# Reading a Nanobody Interface, Edit by Edit

The target is a ribonuclease inhibitor from Sphingobacteriaceae; the sequence may be one domain of it.

Target sequence: MNTNNNKTILTIYLDGSTITSIPSFYKQINEQLMQEEDWQLGESLDALDDVLYGGYGKWKNYDLLEIVWKDIAVSERALGIEATKAYYEAKPGAGSAYNQDFVKEKLKQLEEGTGQTYFEMVMEIIESHRDRVSLTKKS

Starting nanobody sequence: EVQLVESGGGLVQTGDSLRLSCAASGSASNFFLMAWFRQAPGKQRELVARVSVTGREQYADFAKVRFTISRDTAKQTVYLQMSSLRPEDTAVYYCAVTGNQEVYWGQGTQVTVSS

Predicted starting complex, target first:
Amino acid sequence: MNTNNNKTILTIYLDGSTITSIPSFYKQINEQLMQEEDWQLGESLDALDDVLYGGYGKWKNYDLLEIVWKDIAVSERALGIEATKAYYEAKPGAGSAYNQDFVKEKLKQLEEGTGQTYFEMVMEIIESHRDRVSLTKKS
Amino acid sequence: EVQLVESGGGLVQTGDSLRLSCAASGSASNFFLMAWFRQAPGKQRELVARVSVTGREQYADFAKVRFTISRDTAKQTVYLQMSSLRPEDTAVYYCAVTGNQEVYWGQGTQVTVSS
């Protein structure tokens, strides 16, 4: 293991101009971080959180991860309000009375401005790992 | 538990400026979204502005020119600078913060703009 002055860094690149959907976002995450594994991440925020923790995947062998997100504004729009509504409406169990109330509340929060878009939920997860993971935004 | 404390409201005259502040406490994590809402008598509560931990700001149309939202992430505090106030800005102004899909509301601070 390197000393603090000699920390190793893995830099990965997300091409935001081609991140046009939730599946395409995870496709790039898998391409950048999971090439050395014989399995791939599912398309979930929990899976994103797990890979950024660093217990598996390519960056497990590094001290720090740098994410360079090119054309991030395109990704932000693509993972915005409409993608997030579709995300909540597609969740398993959305048709039950209990889950209908949950989905309705999340949709209300999005419309009024207190809710997070999928892009914002991704950014919150990245921010929660800021001790070892950095994000460089390119607009 | 998360607590929100708004301050800075009051009675002012048309054309005056006011700065509202809202300090959030009781969370180990930064809130992703901090926002200001307002509710005038007999009207529904409406968004004024919001700002994310990454600095992205969003404004209601009526606020785009006259109001500025900002945050101090170290203090977990959000501000609303209101300029060129008009009587129609009279409302209770509420702070709201969002993190991990939970929304927390303040008690509100009254802003009254006299002609």

Both the structures and the binding verdicts below come from computation; nothing here was measured at the bench.

## 1. Positions 32 and 99

Is binding to the target preserved with methionine in place of Phe32 (CDR1) and arginine in place of Gly99 (CDR3)?

Prediction: Preserved, and greatly improved. Both substitutions enter the working design. Phe32 lies against the target's Glu120, Met123 and Glu124; Met32 keeps all three and adds Glu127. Position 99 only grazes the target's Gln116 and Glu124, before and after. Arginine's positive charge plausibly suits this acidic neighbourhood, but the pair doesn't show which substitution matters more.

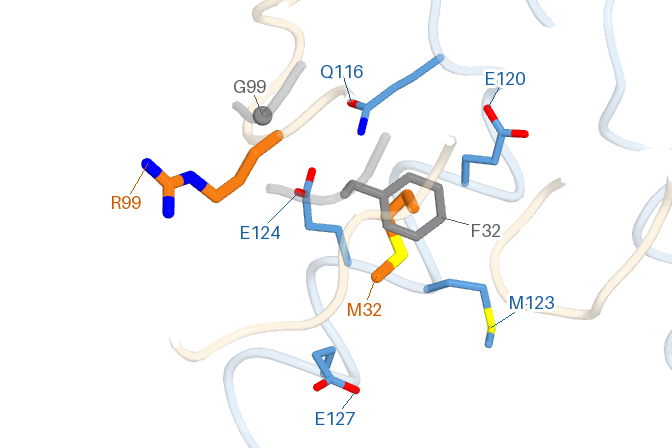
Phenylalanine (gray) to methionine (orange) at 32 and glycine to arginine at 99, with the target's Gln116, Glu120, Met123, Glu124 and Glu127 in blue. Here and below, any dashes link polar atoms that lie close in one sampled model; the text counts only contacts that most of the models share.

## 2. Positions 29 and 53

Determine whether binding rises after leucine in place of Ser29 (CDR1) and glutamate in place of Val53 (CDR2).

Prediction: No, it falls. The working design stays as it was. Ser29 hydrogen-bonds to the target's Arg130, while Leu29 packs on Arg130 and Glu127. Val53 rests on the target's Met123; Glu53 instead forms a salt bridge with Lys137. Elsewhere, Met32 loses Met123. A likely factor is that a charged side chain replaces a nonpolar one beside Met123, and the new salt bridge doesn't make up for it.

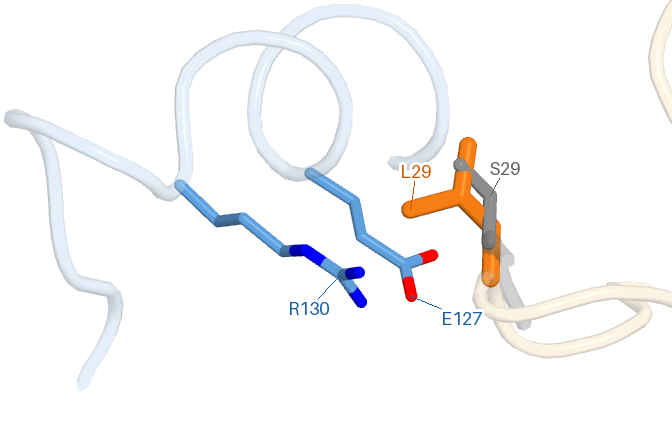
Leucine in place of Ser29, shown with the target's Glu127 and Arg130.

## 3. Positions 56 and 103

Does serine in place of Arg56 (CDR2), together with lysine in place of Val103 (CDR3), impair binding of this binder to the target?

Prediction: Yes, binding is badly impaired, and neither substitution is kept. Arg56 packs across the target's Glu76 and Arg77, whereas Ser56 scarcely reaches Glu76. Lys103 still packs on the target's Thr114, as Val103 does. Binder residues Phe37, Arg50 and Val53 each lose a contact too. Serine is probably too small to cover the patch that Arg56 covers, though the lysine may share the blame.

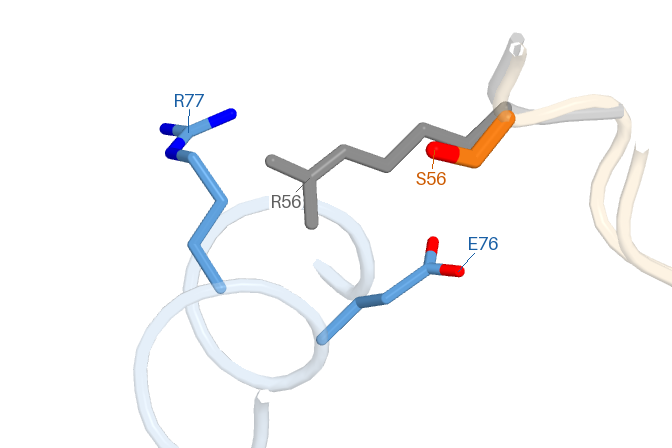
Serine in place of Arg56, shown with the target's Glu76 and Arg77.

## 4. Positions 32 and 100

Is binding better after tyrosine in place of Met32 (CDR1) and serine in place of Asn100 (CDR3), or not?

Prediction: Not. It's worse, so the working design is unchanged. Met32 touches the target's Glu120, Met123, Glu124 and Glu127; Tyr32 keeps only Glu124. At 100, the backbone hydrogen bond to Glu124 survives. Arg56 gains a salt bridge with Glu76, but Ala28 and Ser29 lose their hydrogen bonds to Arg130. The rigid aromatic ring perhaps fits this patch less well than flexible methionine.

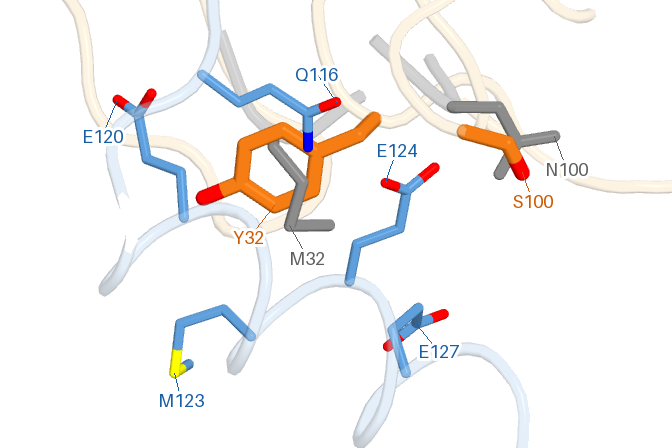
Tyrosine in place of Met32 and serine in place of Asn100, with the target's Gln116, Glu120, Met123, Glu124 and Glu127.

## 5. Positions 99 and 103

How's binding affected by leucine in place of Arg99 and isoleucine in place of Val103, both in CDR3?

Prediction: Negatively; the mutant is worse and is set aside. Ile103 packs on the target's Thr114 just as Val103 does. Leu99, like Arg99, makes only slight contact with Gln116 and Glu124. Away from the edits, Phe37 loses Glu112 and Arg50 loses its hydrogen bond to the backbone of Gly113. Removing a positive charge near Glu124 may explain part of the drop.

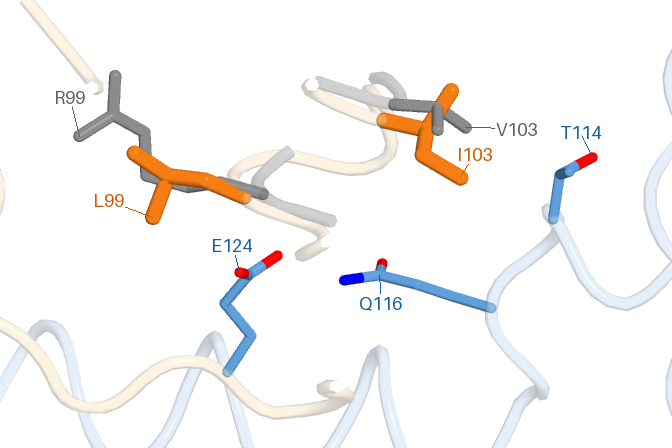
Leucine in place of Arg99 and isoleucine in place of Val103, with the target's Thr114, Gln116 and Glu124.

## 6. Positions 54 and 101

Is serine in place of Thr54 (CDR2), with valine in place of Gln101 (CDR3), harmful or helpful?

Prediction: Harmful, apparently, and severely so. Neither substitution is kept. Thr54 hydrogen-bonds to the target's Glu76 and packs on Glu76 and Phe119. Gln101 hydrogen-bonds to Tyr88, packs on Met121 and makes a backbone hydrogen bond to Gln116. The mutant's placement on the target can't be modelled reliably, so there are no new contacts to compare and the cause stays open.

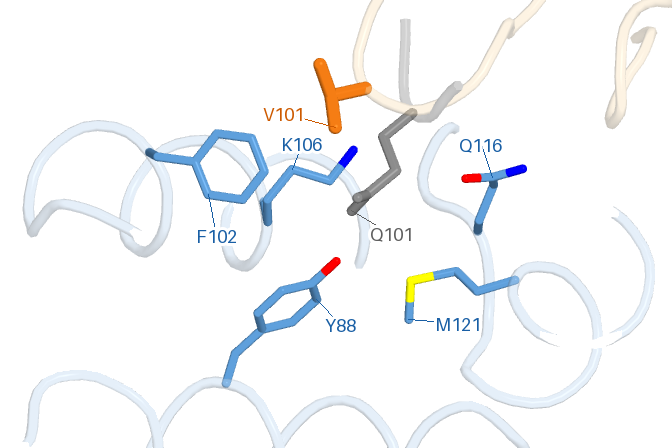
Valine in place of Gln101, with the target's Tyr88, Phe102, Lys106, Gln116 and Met121.

## 7. Positions 53 and 101

Is binding to the target preserved with isoleucine in place of Val53 (CDR2) and glutamate in place of Gln101 (CDR3)?

Prediction: No, it's greatly reduced, and the working design stands. Ile53 still packs on the target's Met123. Glu101 keeps Gln101's contacts with Tyr88, Gln116 and Met121 and even adds a salt bridge with Lys106. Ser29 loses its hydrogen bond to Arg130, and Thr54 no longer packs on Glu76. These modest losses don't account for so large a drop.

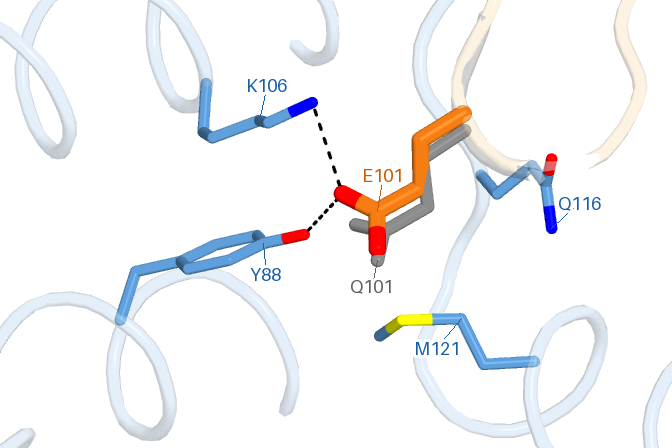
Glutamate in place of Gln101, with the target's Tyr88, Lys106, Gln116 and Met121.

## 8. Positions 33 and 98

Determine whether binding rises after tryptophan in place of Leu33 (CDR1) and isoleucine in place of Thr98 (CDR3).

Prediction: No, it falls steeply. Both substitutions are dropped. Leu33 packs on the target's Thr114, while Thr98 hydrogen-bonds to Gln116 and packs on it. No trustworthy arrangement emerges for this mutant, so its contacts can't be read. Tryptophan is much larger than leucine and may not fit, but that is a guess from size alone.

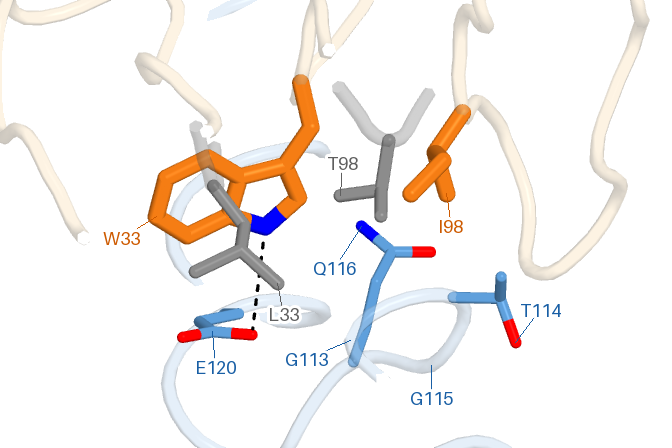
Tryptophan in place of Leu33 and isoleucine in place of Thr98, with the target's Gly113, Thr114, Gly115, Gln116 and Glu120.

## 9. Positions 29 and 32

Does arginine in place of Ser29, with asparagine in place of Met32, both in CDR1, impair binding of this binder to the target?

Prediction: Yes, binding is impaired, and the working design carries on unchanged. Ser29's hydrogen bond to the target's Arg130 disappears, and Arg29 finds no lasting contact. Met32 packs on Glu120, Met123, Glu124 and Glu127; Asn32 merely brushes Glu124. Asparagine is shorter and more polar, which probably costs the packing that methionine provides.

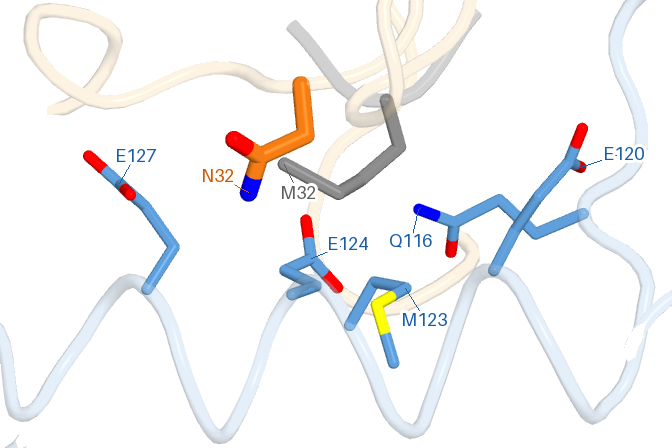
Asparagine in place of Met32, with the target's Gln116, Glu120, Met123, Glu124 and Glu127.

## 10. Positions 29 and 100

Is binding better after glycine in place of Ser29 (CDR1) and serine in place of Asn100 (CDR3), or not?

Prediction: Better, yes. Both substitutions join the working design. Gly29 gives up the hydrogen bond to the target's Arg130. Ser100 keeps the backbone hydrogen bond to Glu124, adds another to Gln116, and gains a side-chain hydrogen bond to Glu124. Small, polar serine seems to suit this spot, though it also appeared in the weaker mutant with Tyr32, so the credit remains shared.

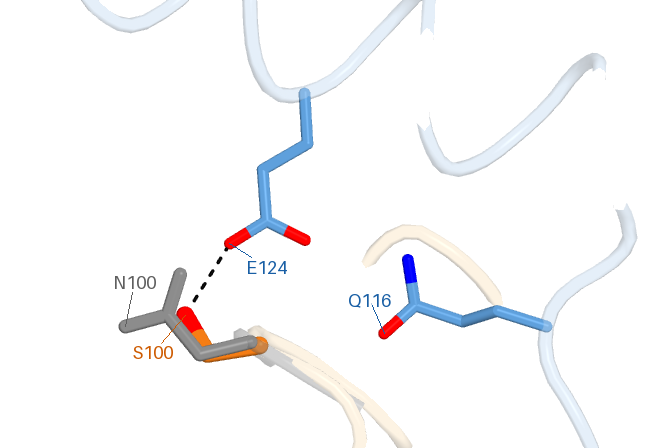
Serine in place of Asn100, with the target's Gln116 and Glu124.

## 11. Positions 30 and 99

How's binding affected by proline in place of Asn30 (CDR1) and glycine in place of Arg99 (CDR3)?

Prediction: Very negatively; neither substitution is kept. Asn30 holds the target's Glu127 through backbone and side-chain hydrogen bonds, but Pro30 only skims it. Arg99 now forms salt bridges with Glu124 and Glu127, and Gly99 has no side chain to replace them. Losing polar and charged contacts to the same acidic patch is a reasonable explanation, with the two shares unseparated.

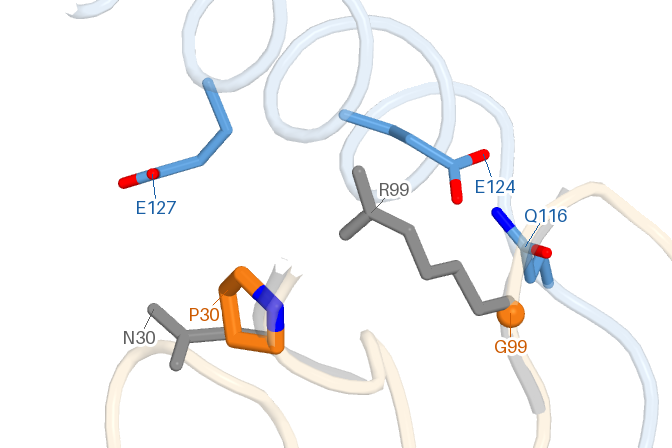
Proline in place of Asn30 and glycine in place of Arg99, with the target's Gln116, Glu124 and Glu127.

## 12. Positions 29 and 100

Is leucine in place of Gly29 (CDR1), with histidine in place of Ser100 (CDR3), harmful or helpful?

Prediction: Harmful, apparently, by a wide margin. The working design keeps Gly29 and Ser100. Leu29 settles on nothing in the target. His100 packs on Glu124 and retains the backbone hydrogen bond there, but loses the one to Gln116 and the side-chain bond to Glu124. Nearby, Asn30 loses its hydrogen bonds to Glu127. Histidine's extra bulk may disturb this tight region.

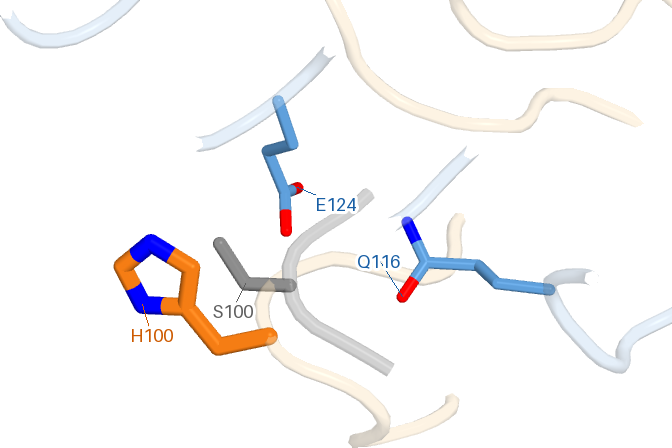
Histidine in place of Ser100, with the target's Gln116 and Glu124.

## 13. Positions 29 and 33

Is binding to the target preserved with leucine in place of Gly29 and valine in place of Leu33, both in CDR1?

Prediction: No, it's greatly reduced, and both are rejected. Leu29 again lacks a steady contact. Leu33 packs on the target's Thr114, while Val33 packs on Glu120 instead. Asn30 loses its backbone hydrogen bond to Glu127, and Met32 loses Gln116. Valine's shorter side chain may fill the space by Thr114 less well.

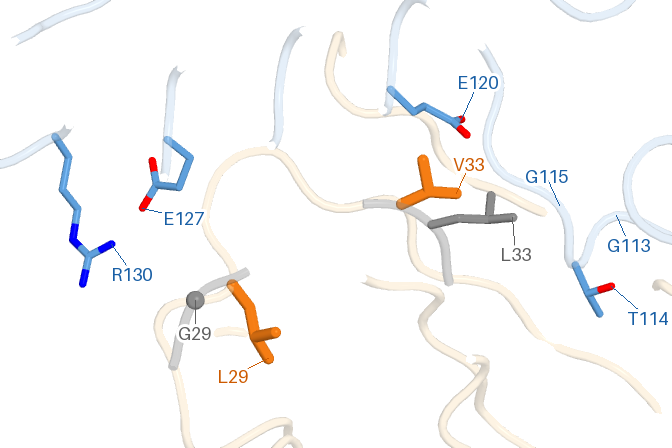
Leucine in place of Gly29 and valine in place of Leu33, with the target's Gly113, Thr114, Gly115, Glu120, Glu127 and Arg130.

## 14. Positions 32 and 56

Determine whether binding rises after aspartate in place of Met32 (CDR1) and glutamate in place of Arg56 (CDR2).

Prediction: No, it falls sharply. Met32 and Arg56 stay. Asp32 hydrogen-bonds to the target's Gln116 but sits close to Glu124, and Met123 is lost. Glu56 still packs on Glu76, now with like charges close together, and loses Arg77. Repulsion between negative charges is the likely problem at both positions.

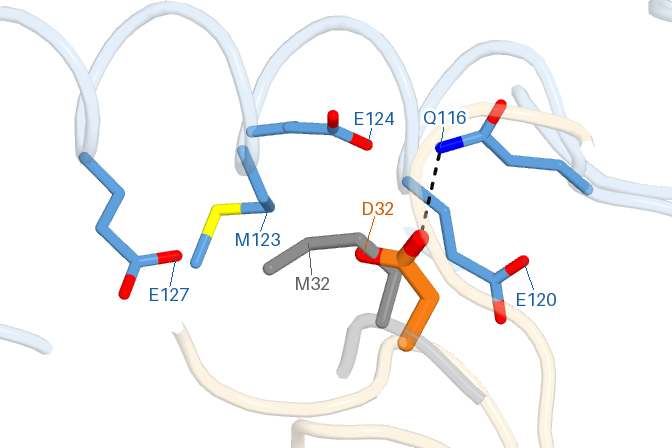
Aspartate in place of Met32, with the target's Gln116, Glu120, Met123, Glu124 and Glu127.

## 15. Positions 56 and 101

Does tyrosine in place of Arg56 (CDR2), with leucine in place of Gln101 (CDR3), impair binding of this binder to the target?

Prediction: No, it improves binding, and both substitutions are carried forward. Tyr56 packs on the target's Glu76 and Arg77, as Arg56 does. Leu101 gives up the hydrogen bond to Tyr88 but keeps its backbone hydrogen bonds to Lys106 and Gln116, and packs on Gln116 as well as Met121. Nonpolar leucine probably suits Met121, though the pair shares the credit.

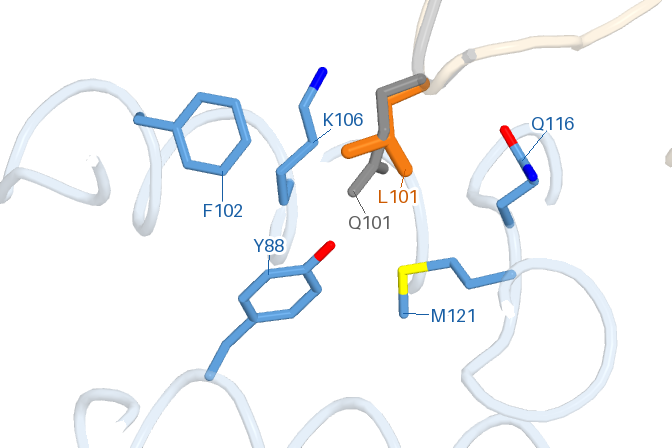
Leucine in place of Gln101, with the target's Tyr88, Phe102, Lys106, Gln116 and Met121.

## The best design

This last mutant is the overall best, predicted to bind far better than the start. It carries Gly29, Met32, Tyr56, Arg99, Ser100 and Leu101.

Final nanobody sequence: EVQLVESGGGLVQTGDSLRLSCAASGSAGNFMLMAWFRQAPGKQRELVARVSVTGYEQYADFAKVRFTISRDTAKQTVYLQMSSLRPEDTAVYYCAVTRSLEVYWGQGTQVTVSS

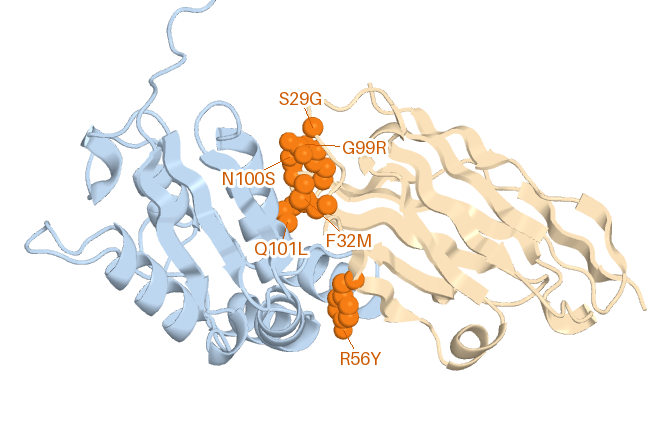
The whole final complex, with the target pale blue, the binder pale orange, and the side chains that differ from the start as orange spheres.

## What this target wants from a binder

The predictions favor a binder that answers the target's acidic patch, Glu120, Glu124 and Glu127, with positive or polar groups. Arg99 supplies charge, and both mutants that removed it fared worse. Asn30 and Ser100 supply hydrogen bonds. Arg50, never varied, pairs with Glu120 and bonds to the backbone of Gly113 and Gly115.

Position 32 favors flexible, nonpolar methionine: tyrosine, asparagine and aspartate all came in losing pairs. Position 56 needs reach across Glu76 and Arg77, which arginine and tyrosine have and serine lacks. Position 101 accepts leucine against Met121, but valine and glutamate came in poor pairs, so being nonpolar may not be enough. Leu33 and Thr98 are best left alone on present evidence, as is glycine at 29.

Avoid new negative charge near the target's glutamates, and avoid shrinking side chains that cover its surface. Because every mutant here combined two substitutions, these single-position lessons remain provisional.